Client: The target is an ArsR family transcriptional regulator from the TACK group of archaea, and the binder is an 81-residue minibinder.

Target: MELRYWPYVIPLPMRKENRLRFLLKVFGSDVAVGILELTPLEGKIAQKELIEKLPYSNKTIINHLNSLVSMGVLRESMEKVVRCGRHVWVKYYSLSEIGRWIALLIGPKEPVERKLLERVVRESFRLYVKSLLELCEKYELHIDLLLSIVDEELKRLRSSG

Starting design: GKLTKEERRERRRERRKELKKRVVQMLRIRVRGFLSVIESFRNSKNPREAAIEFFKALREVFGMEDKADMMYEAILEEDDQ

Backbone model:
């Protein structure tokens, strides 16, 4: 049962209570879910648009946006846009690589295009492999050990298939 | 009793063996978990249900990682001495 899940794909704080607290802030908050449902899987969305489209106070939305940025789910950027000869700073948000994975798990309202799904899975796999290599480095384990484990688990999956 | 140099080396080897076994198990659980999610997407299962089950499992995984981290820190402290 437990072996069907992704036990460690998302970079999380080392302290146990902070890890759970961060996950609850993303998956246990209607505000966070609403933000992630509106944030496109590719591209960006203006802060103003999120504030206009969500049924929460500006302060609540901005606090959750800042939290999602600090957790690495969203990336924040500012762009100088020229309007009527004046420079105006516009704040945008986009999903990080991990954020795209989280947003997909939350569930977009529309079916995800097959090509986009493949890109998101590939990005998540790359991050996952990187995290496994970092684990091997931390504990001074040879990469060949990791490769043998992967091979064994692939064979197991095919045998039960 | 005071341990000899050779006895301290043997004790360190044994602790490193035990740590390696635990980290190998952690690696296997992580690899198996990721392959399970890939299989779920291939079968076109509901992603929201998969996310709920993912959260239920994270609590268990955090407990296992804490034990491995404690063992690793103990070995580092001994090596520094």
């Amino acid at each position: 049962m437990e072996l069907r899940y992704w036990p460690y794909v998302i970079p999380l704080p080392m302290r146990k209570e902070n890890r759970l607290r961060f996950l609850l802030k993303v998956f246990g908050s209607d505000v966070a879910v609403g933000i992630l449902e509106l944030t496109p899987l590719e591209g960006k969305i203006a802060q103003k648009e999120l504030i206009e489209k969500l049924p929460y106070s500006n302060k609540t939305i901005i606090n959750h946006l800042n939290s999602l940025v600090s957790m690495g789910v969203l990336r924040e950027s500012m762009e100088k846009v020229v309007r009527c000869g004046r420079h105006v700073w516009v704040k945008y948000y986009s999903l990080s690589e991990i954020g795209r994975w989280i947003a997909l798990l939350i569930g977009p309202k529309e079916p995800v295009e097959r090509k986009l799904l493949e890109r998101v899975v590939r990005e998540s796999f790359r991050l996952y492999v990187k995290s496994l290599l970092e684990l091997c480095e931390k504990y001074e384990l040879h990469i060949d050990l990791l490769l043998s484990i992967v091979d064994e688990e692939l064979k197991r999956l095919r045998s039960s298939g | 009793g005071k341990l000899t140099k050779e006895e301290r080396r043997e004790r360190r080897r044994e602790r490193r063996k035990e740590l390696k076994k635990r980290v190998v198990q952690m690696l296997r659980i992580r690899v198996r978990g990721f392959l399970s999610v890939i299989e779920s997407f291939r079968n076109s299962k509901n992603p929201r249900e998969a996310a709920i089950e993912f959260f239920k499992a994270l609590r268990e995984v955090f407990g296992m990682e804490d034990k491995a981290d404690m063992m690793y820190e103990a070995i580092l402290e001994e090596d520094d001495q």

How does the binder sit?

Consultant: It uses two helices. In the first, Leu27, Val31, Phe34 and Leu35 cover a hydrophobic stretch of the target that includes Phe125, Tyr128, Ile149 and Leu154, while Arg28 and Arg32 pair with the target's Glu153. The second helix meets the target's N-terminal loop and reaches its Lys138 and Tyr139. Every structure here, and every gain, loss or tie, is a computational estimate rather than a measurement.

Client: Taking that as the working design, how would you classify binding with phenylalanine in place of Arg16 and proline in place of Lys20?

Consultant: Decreased, by prediction. In the first helix, Arg16 has no steady contact, while Lys20 lies against the target's Leu141. The mutant has no reliable pose. Proline may disrupt the helix, but the edits aren't separated.

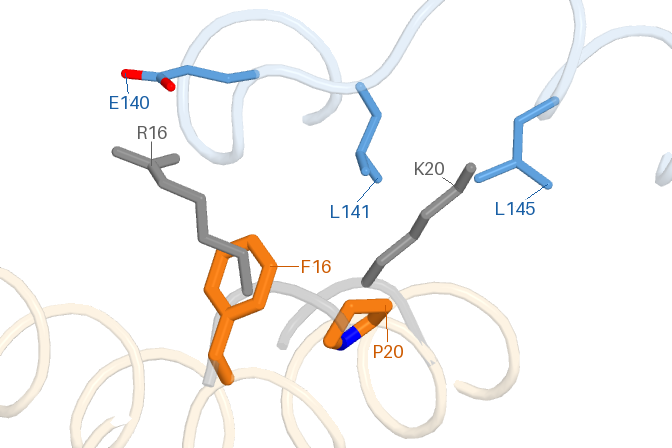
Phe16 and Pro20 near the target's Glu140, Leu141 and Leu145, with old side chains gray, new ones orange and target residues blue. Throughout, dashed lines are the polar contacts of just the one model drawn; the text follows the consensus of the predictions, so the two can differ.

Client: Does methionine in place of Leu19 give better affinity than the working design has?

Consultant: No, poorer predicted affinity. The binder's Leu19 rests on the target's Tyr139. Branched leucine may fit that ring better than flexible methionine, though the mutant's placement is too uncertain to tell.

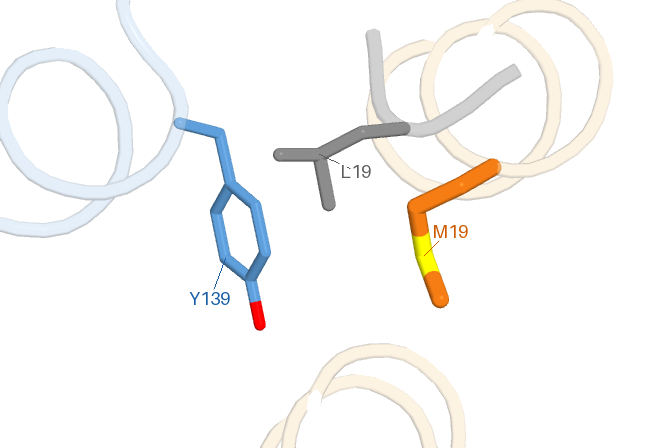
Methionine in place of Leu19, beside the target's Tyr139.

Client: Does the mutant with methionine in place of Ala68 lose affinity?

Consultant: No, predicted affinity is preserved. Either side chain only grazes the target's Tyr139 from the second helix, so the extra length seems to add little, although the pose shifts.

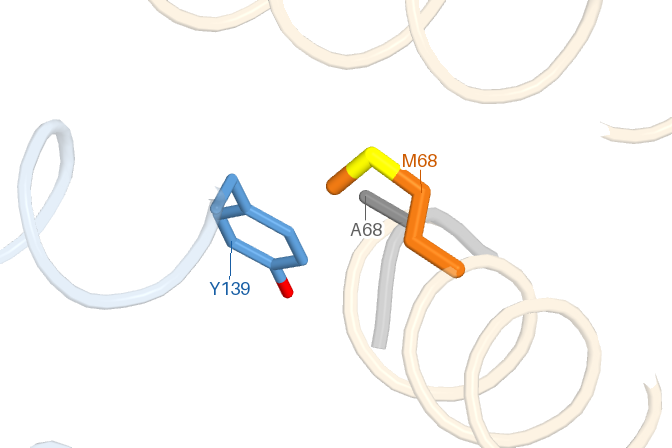
Methionine in place of Ala68, near the target's Tyr139.

Client: How would you classify methionine in place of Phe41?

Consultant: Essentially unchanged in predicted binding. Phe41, in the first helix, nestles against the target's Trp101, Leu104 and Leu117; methionine keeps only Leu104. The pose shifts and the binder's Leu35 reaches the target's Leu157, which may compensate.

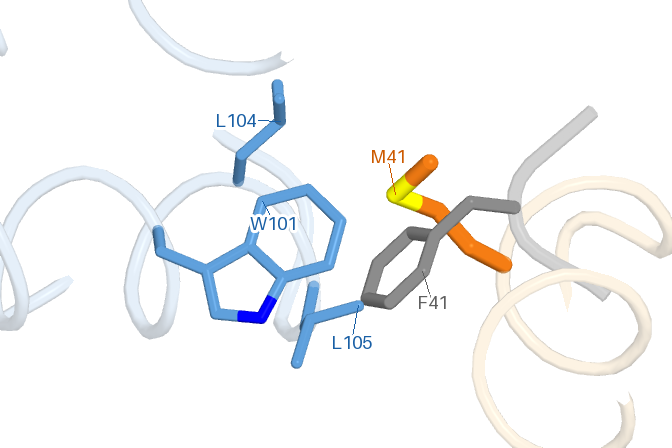
Methionine in place of Phe41 by the target's Trp101, Leu104 and Leu105, with the old binder laid onto the new pose.

Client: Does aspartate in place of Tyr72 improve affinity?

Consultant: No, about equal predicted affinity. The second helix's Tyr72 leans on the target's Tyr139, which aspartate hardly reaches. As the pose adjusts, the binder's Phe34, Leu35 and Phe41 gain hydrophobic contacts, so the ring appears dispensable.

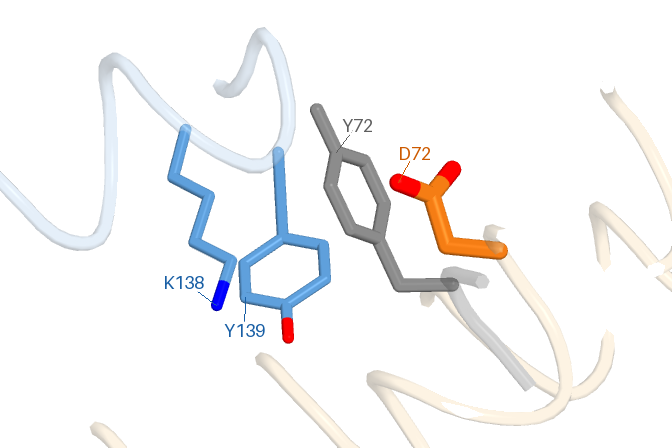
Aspartate in place of Tyr72, near the target's Lys138 and Tyr139.

Client: Is affinity lost with aspartate in place of Gly33 and arginine in place of Tyr72?

Consultant: Yes, it is predicted to fall, and no convincing pose emerges. The first helix's Gly33 brushes the target's Pro7, where a charge might be awkward. Arginine could also be repelled by the target's Lys138. Either edit may be responsible.

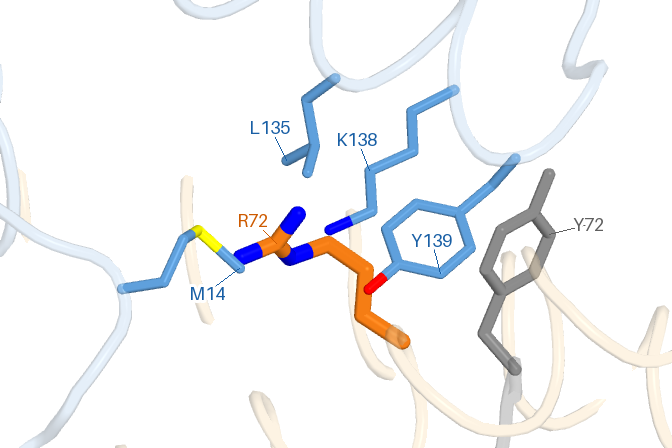
Arginine in place of Tyr72 near the target's Lys138 and Tyr139, with the mutant laid onto the earlier pose.

Client: What is the effect of leucine in place of Arg48 and aspartate in place of Glu53?

Consultant: Predicted binding is about unchanged. Both lie in the second helix, where Arg48 just skims the target's Gly107 and Glu53 has no lasting contact. Neither replacement engages the target, which probably explains the tie despite a shifted pose.

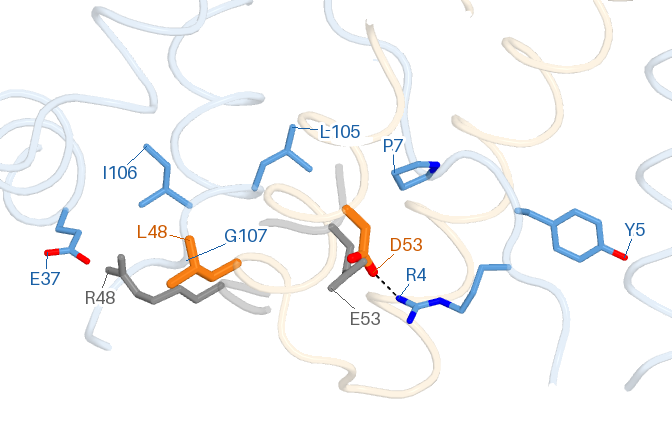
Leu48 and Asp53, with target residues including Arg4, Leu105 and Gly107.

Client: Do isoleucine in place of Arg32 and glutamine in place of Phe41 give better affinity?

Consultant: No, poorer predicted affinity, without a dependable pose. Isoleucine cannot make Arg32's salt bridge to the target's Glu153, though it removes a like charge near the target's Arg156. Glutamine brings a polar group to Phe41's hydrophobic site. Both could contribute.

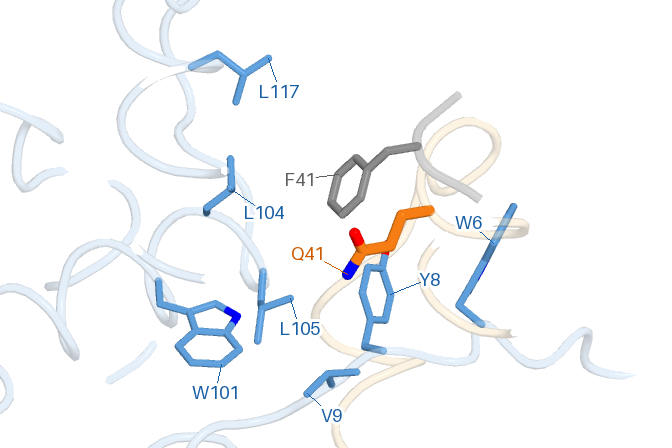
Glutamine in place of Phe41, near the target's Trp101, Leu104 and Leu117.

Client: Does the mutant with glutamate in place of Leu19 and proline in place of Lys20 lose affinity?

Consultant: Yes, a loss is predicted. The original residues cover the target's Tyr139 and Leu141, and the mutant cannot be placed with confidence. Both mutants containing Pro20 fare worse, but so does Met19 alone, so proline needn't be the only cause.

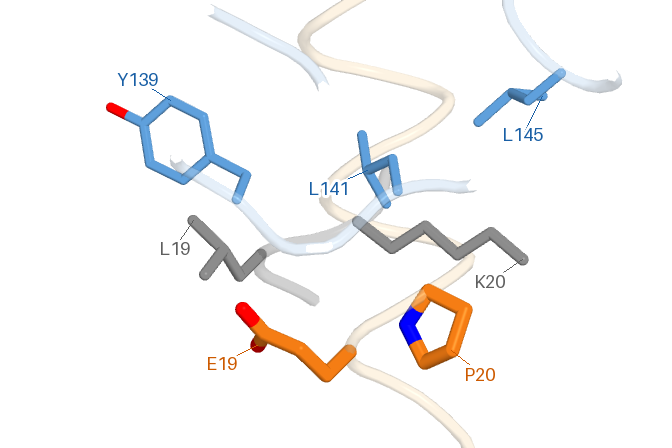
Glu19 and Pro20 near the target's Tyr139, Leu141 and Leu145, with the mutant laid onto the earlier pose.

Client: How would you classify alanine in place of Gly33?

Consultant: Unchanged, as modelled. A glancing contact with the target's Pro7 becomes one with its Val9 as the pose moves. There seems to be room for a methyl group, but little reward.

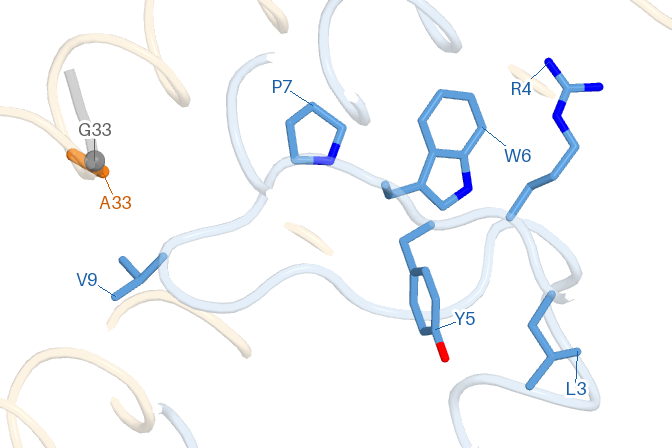
Alanine in place of Gly33, by the target's Pro7 and Val9.

Client: Do tyrosine in place of Phe54 and methionine in place of Phe62 improve affinity?

Consultant: Yes, better predicted affinity, and this becomes the working design. In the second helix, Phe54 sits against the target's Trp6; tyrosine instead meets its Val9 and makes a backbone hydrogen bond with its Tyr8. Methionine trades Phe62's contacts with the target's Leu12 and Leu23 for its Lys16 and Arg19. A flexible chain may suit their long aliphatic stems, but the pose shifts too, and neither edit can take sole credit.

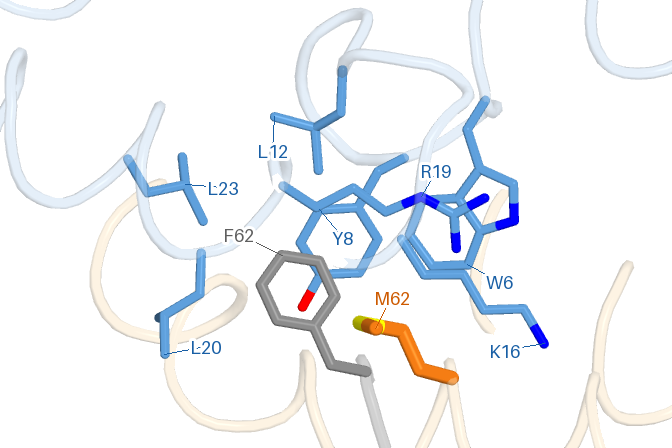
Methionine in place of Phe62, among the target's Leu12, Lys16, Arg19 and Leu23.

Client: Is affinity lost with valine in place of Phe55 and valine in place of Asp69?

Consultant: Yes, it is expected to drop. The second helix's Phe55 now spans the target's Ile10, Leu23 and Phe27, whereas the smaller valine reaches only Phe27. Val69 still touches the target's Tyr139, but loses Asp69's hydrogen bond to it and salt bridge to the target's Lys138. Either loss could matter.

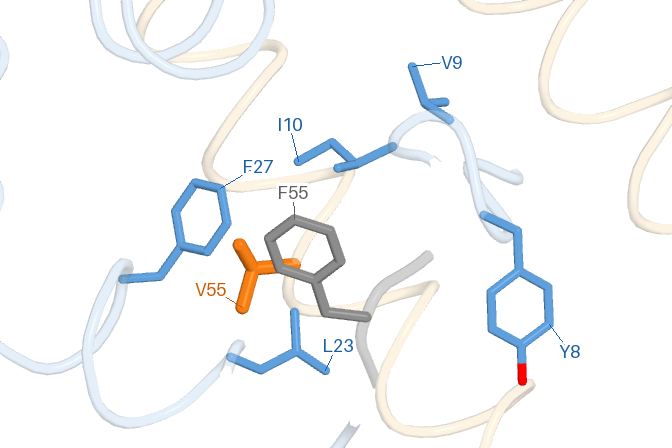
Valine in place of Phe55, near the target's Ile10, Leu23 and Phe27.

Client: Classify phenylalanine in place of Ile38 together with tyrosine in place of Phe55.

Consultant: Decreased predicted binding. The first helix's Ile38 lightly touches the target's Trp101 and Val121; phenylalanine finds no steady partner. Tyr55 leaves the target's Ile10 and Phe27 for its Leu20, keeping Leu23. A hydroxyl may suit that oily patch poorly, although this edit isn't isolated.

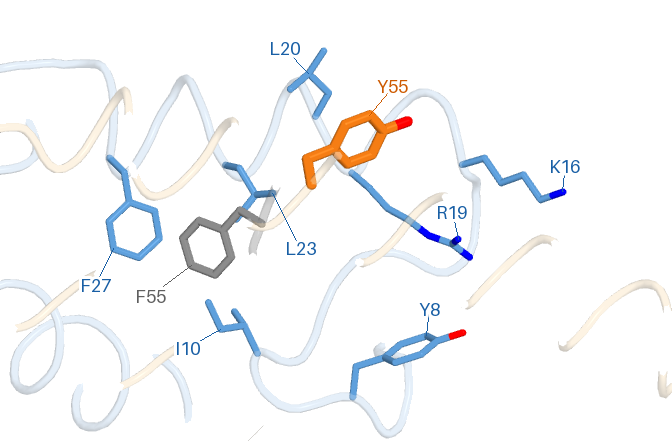
Tyrosine in place of Phe55, among the target's Ile10, Leu20, Leu23 and Phe27.

Client: Does leucine in place of Arg30 give better affinity?

Consultant: Yes, far better predicted affinity, so it joins the working design. Arg30, in the first helix, lies among the target's Trp6, Leu132 and Leu135 without a salt bridge. Leucine packs against the target's Pro7 and Tyr8 instead, keeping the backbone hydrogen bond with its Tyr128, which the binder's Val31 now bonds to as well. The likely benefit is exchanging an unpaired charge for a nonpolar group in hydrophobic surroundings.

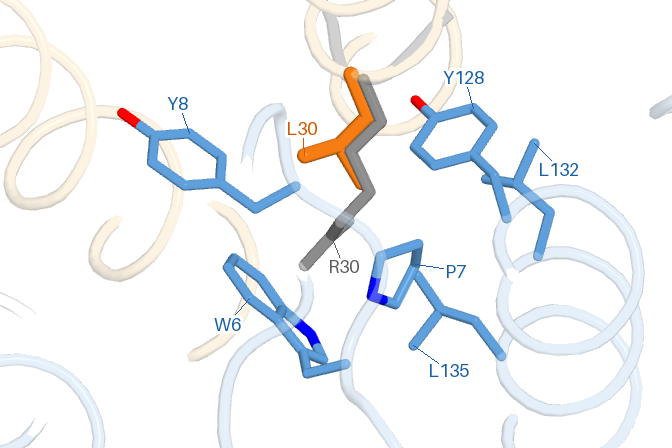
Leucine in place of Arg30, with the target's Trp6, Pro7, Tyr8 and Tyr128.

Client: Does the mutant with alanine in place of Leu27 and asparagine in place of Glu65 lose affinity?

Consultant: Yes, the predicted loss is large. Alanine scarcely reaches the target's Leu135 and Ile149, which the binder's Leu27 covers. In the second helix, neutral asparagine gains a hydrogen bond to the target's Tyr139 but gives up Glu65's hydrogen bond to its Trp6 and salt bridges to its Arg19 and Lys138. Both packing and charge pairing plausibly count.

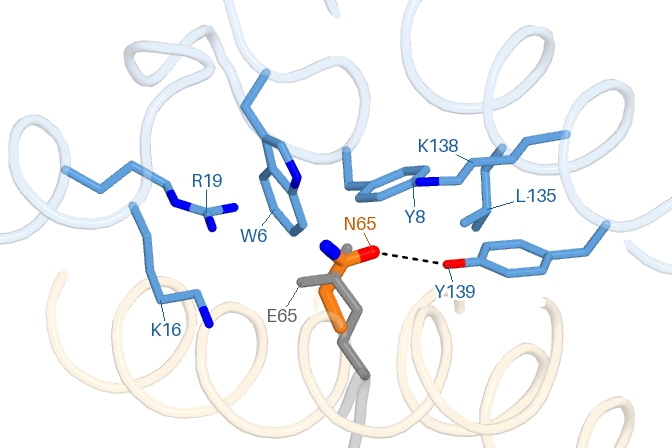
Asparagine in place of Glu65, near the target's Trp6, Arg19, Lys138 and Tyr139.

Client: How would you classify asparagine in place of Phe41 with phenylalanine in place of Ala51?

Consultant: Greatly decreased, by prediction. Asparagine abandons Phe41's contacts with the target's Trp101, Leu104 and Leu105. In the second helix, Phe51 meets the target's Phe27 and Leu105, where Ala51 has no steady contact, yet this doesn't rescue the mutant. Position 41 seems to prefer hydrophobic side chains, though both polar replacements come with another edit.

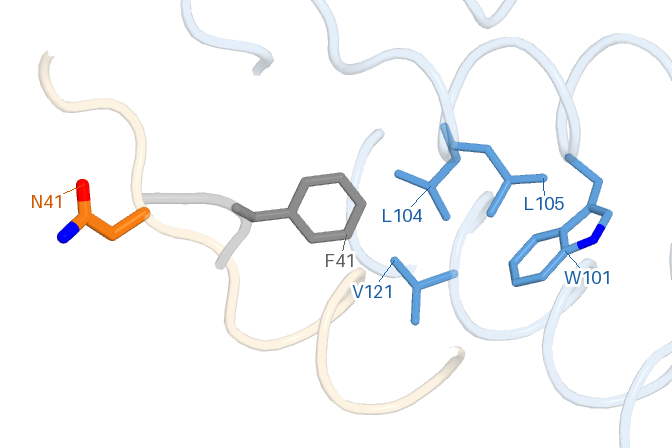
Asparagine in place of Phe41, near the target's Trp101, Leu104 and Leu105.

Client: Do proline in place of Lys5 and alanine in place of Val24 improve affinity?

Consultant: Yes, better predicted affinity, and both enter the working design. Position 5, at the start of the first helix, has no steady contact either way. Alanine loosens Val24's hold on the target's Leu145 and Ile149, while the binder's Leu27 gains Leu145 and its Arg28 no longer sits close to the target's like-charged Arg156. The helix may settle better, but the contacts don't clearly explain the gain.

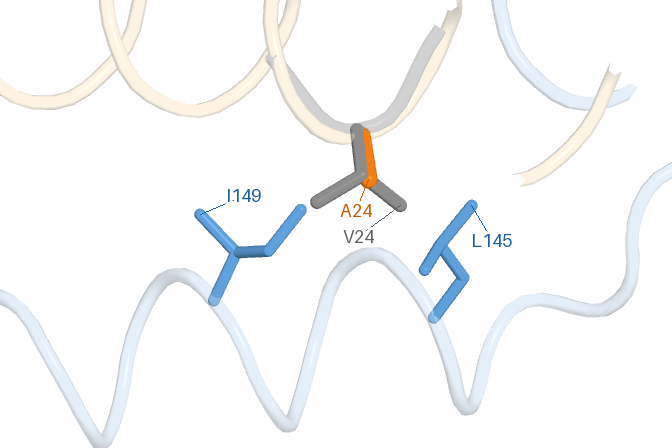
Alanine in place of Val24, by the target's Leu145 and Ile149.

Client: Is affinity lost with isoleucine in place of Glu60 and alanine in place of Val61?

Consultant: Yes, a large loss is predicted. In the second helix, neither residue at position 60 engages the target, but alanine gives up Val61's contact with the target's Trp6. The binder's Tyr54 and Leu58 also lose their backbone hydrogen bonds with the target's Tyr8. Val61 may help hold that loop, though Ile60 could contribute to the loss.

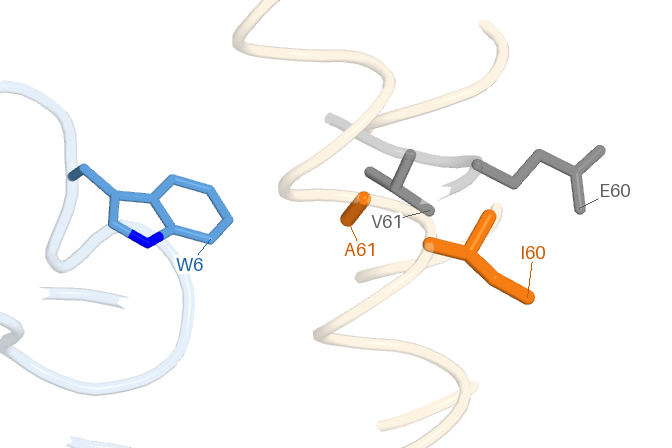
Ile60 and Ala61, with the target's Trp6.

Client: Which design is best overall?

Consultant: The working design carrying Pro5, Ala24, Leu30, Tyr54 and Met62. It is predicted to bind far better than the start, with a confidently modelled interface.

Final design: GKLTPEERRERRRERRKELKKRVAQMLRILVRGFLSVIESFRNSKNPREAAIEYFKALREVMGMEDKADMMYEAILEEDDQ

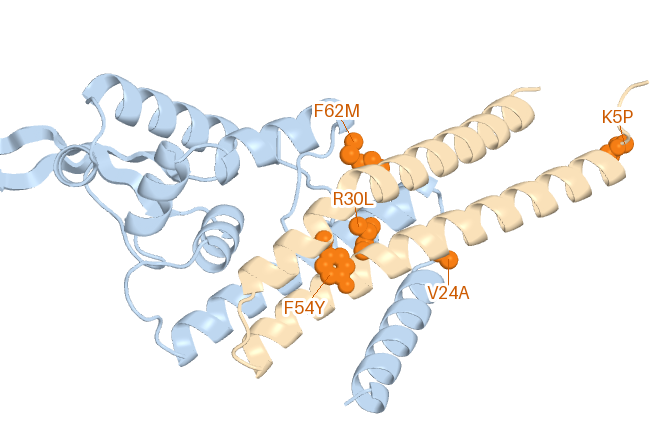
The final complex, with the target pale blue, the binder pale orange and side chains that differ from the start as orange spheres.

Client: So what does this target want from a binder?

Consultant: The predictions favor a hydrophobic face on the first helix: Leu19 against the target's Tyr139, Leu27, Val31, Phe34 and Leu35 along its helices, and phenylalanine or methionine at 41 by its Leu104. The clearest single gain is leucine at 30, against the target's Pro7 and Tyr8.

On the second helix, they favor Tyr54, Leu58, Val61 and Met62 along the target's N-terminal loop, and Phe55 against its Ile10, Leu23 and Phe27. Charges belong where they have partners: the binder's Arg28 and Arg32 by the target's Glu153, and its Glu65 and Asp69 by the target's Lys138.

They disfavor arginine at binder position 30 and methionine at 19. More tentatively, since these edits come in pairs, they argue against proline at 20, polar residues at 41, smaller side chains at 27, 55 or 61, and removing the acids at 65 or 69.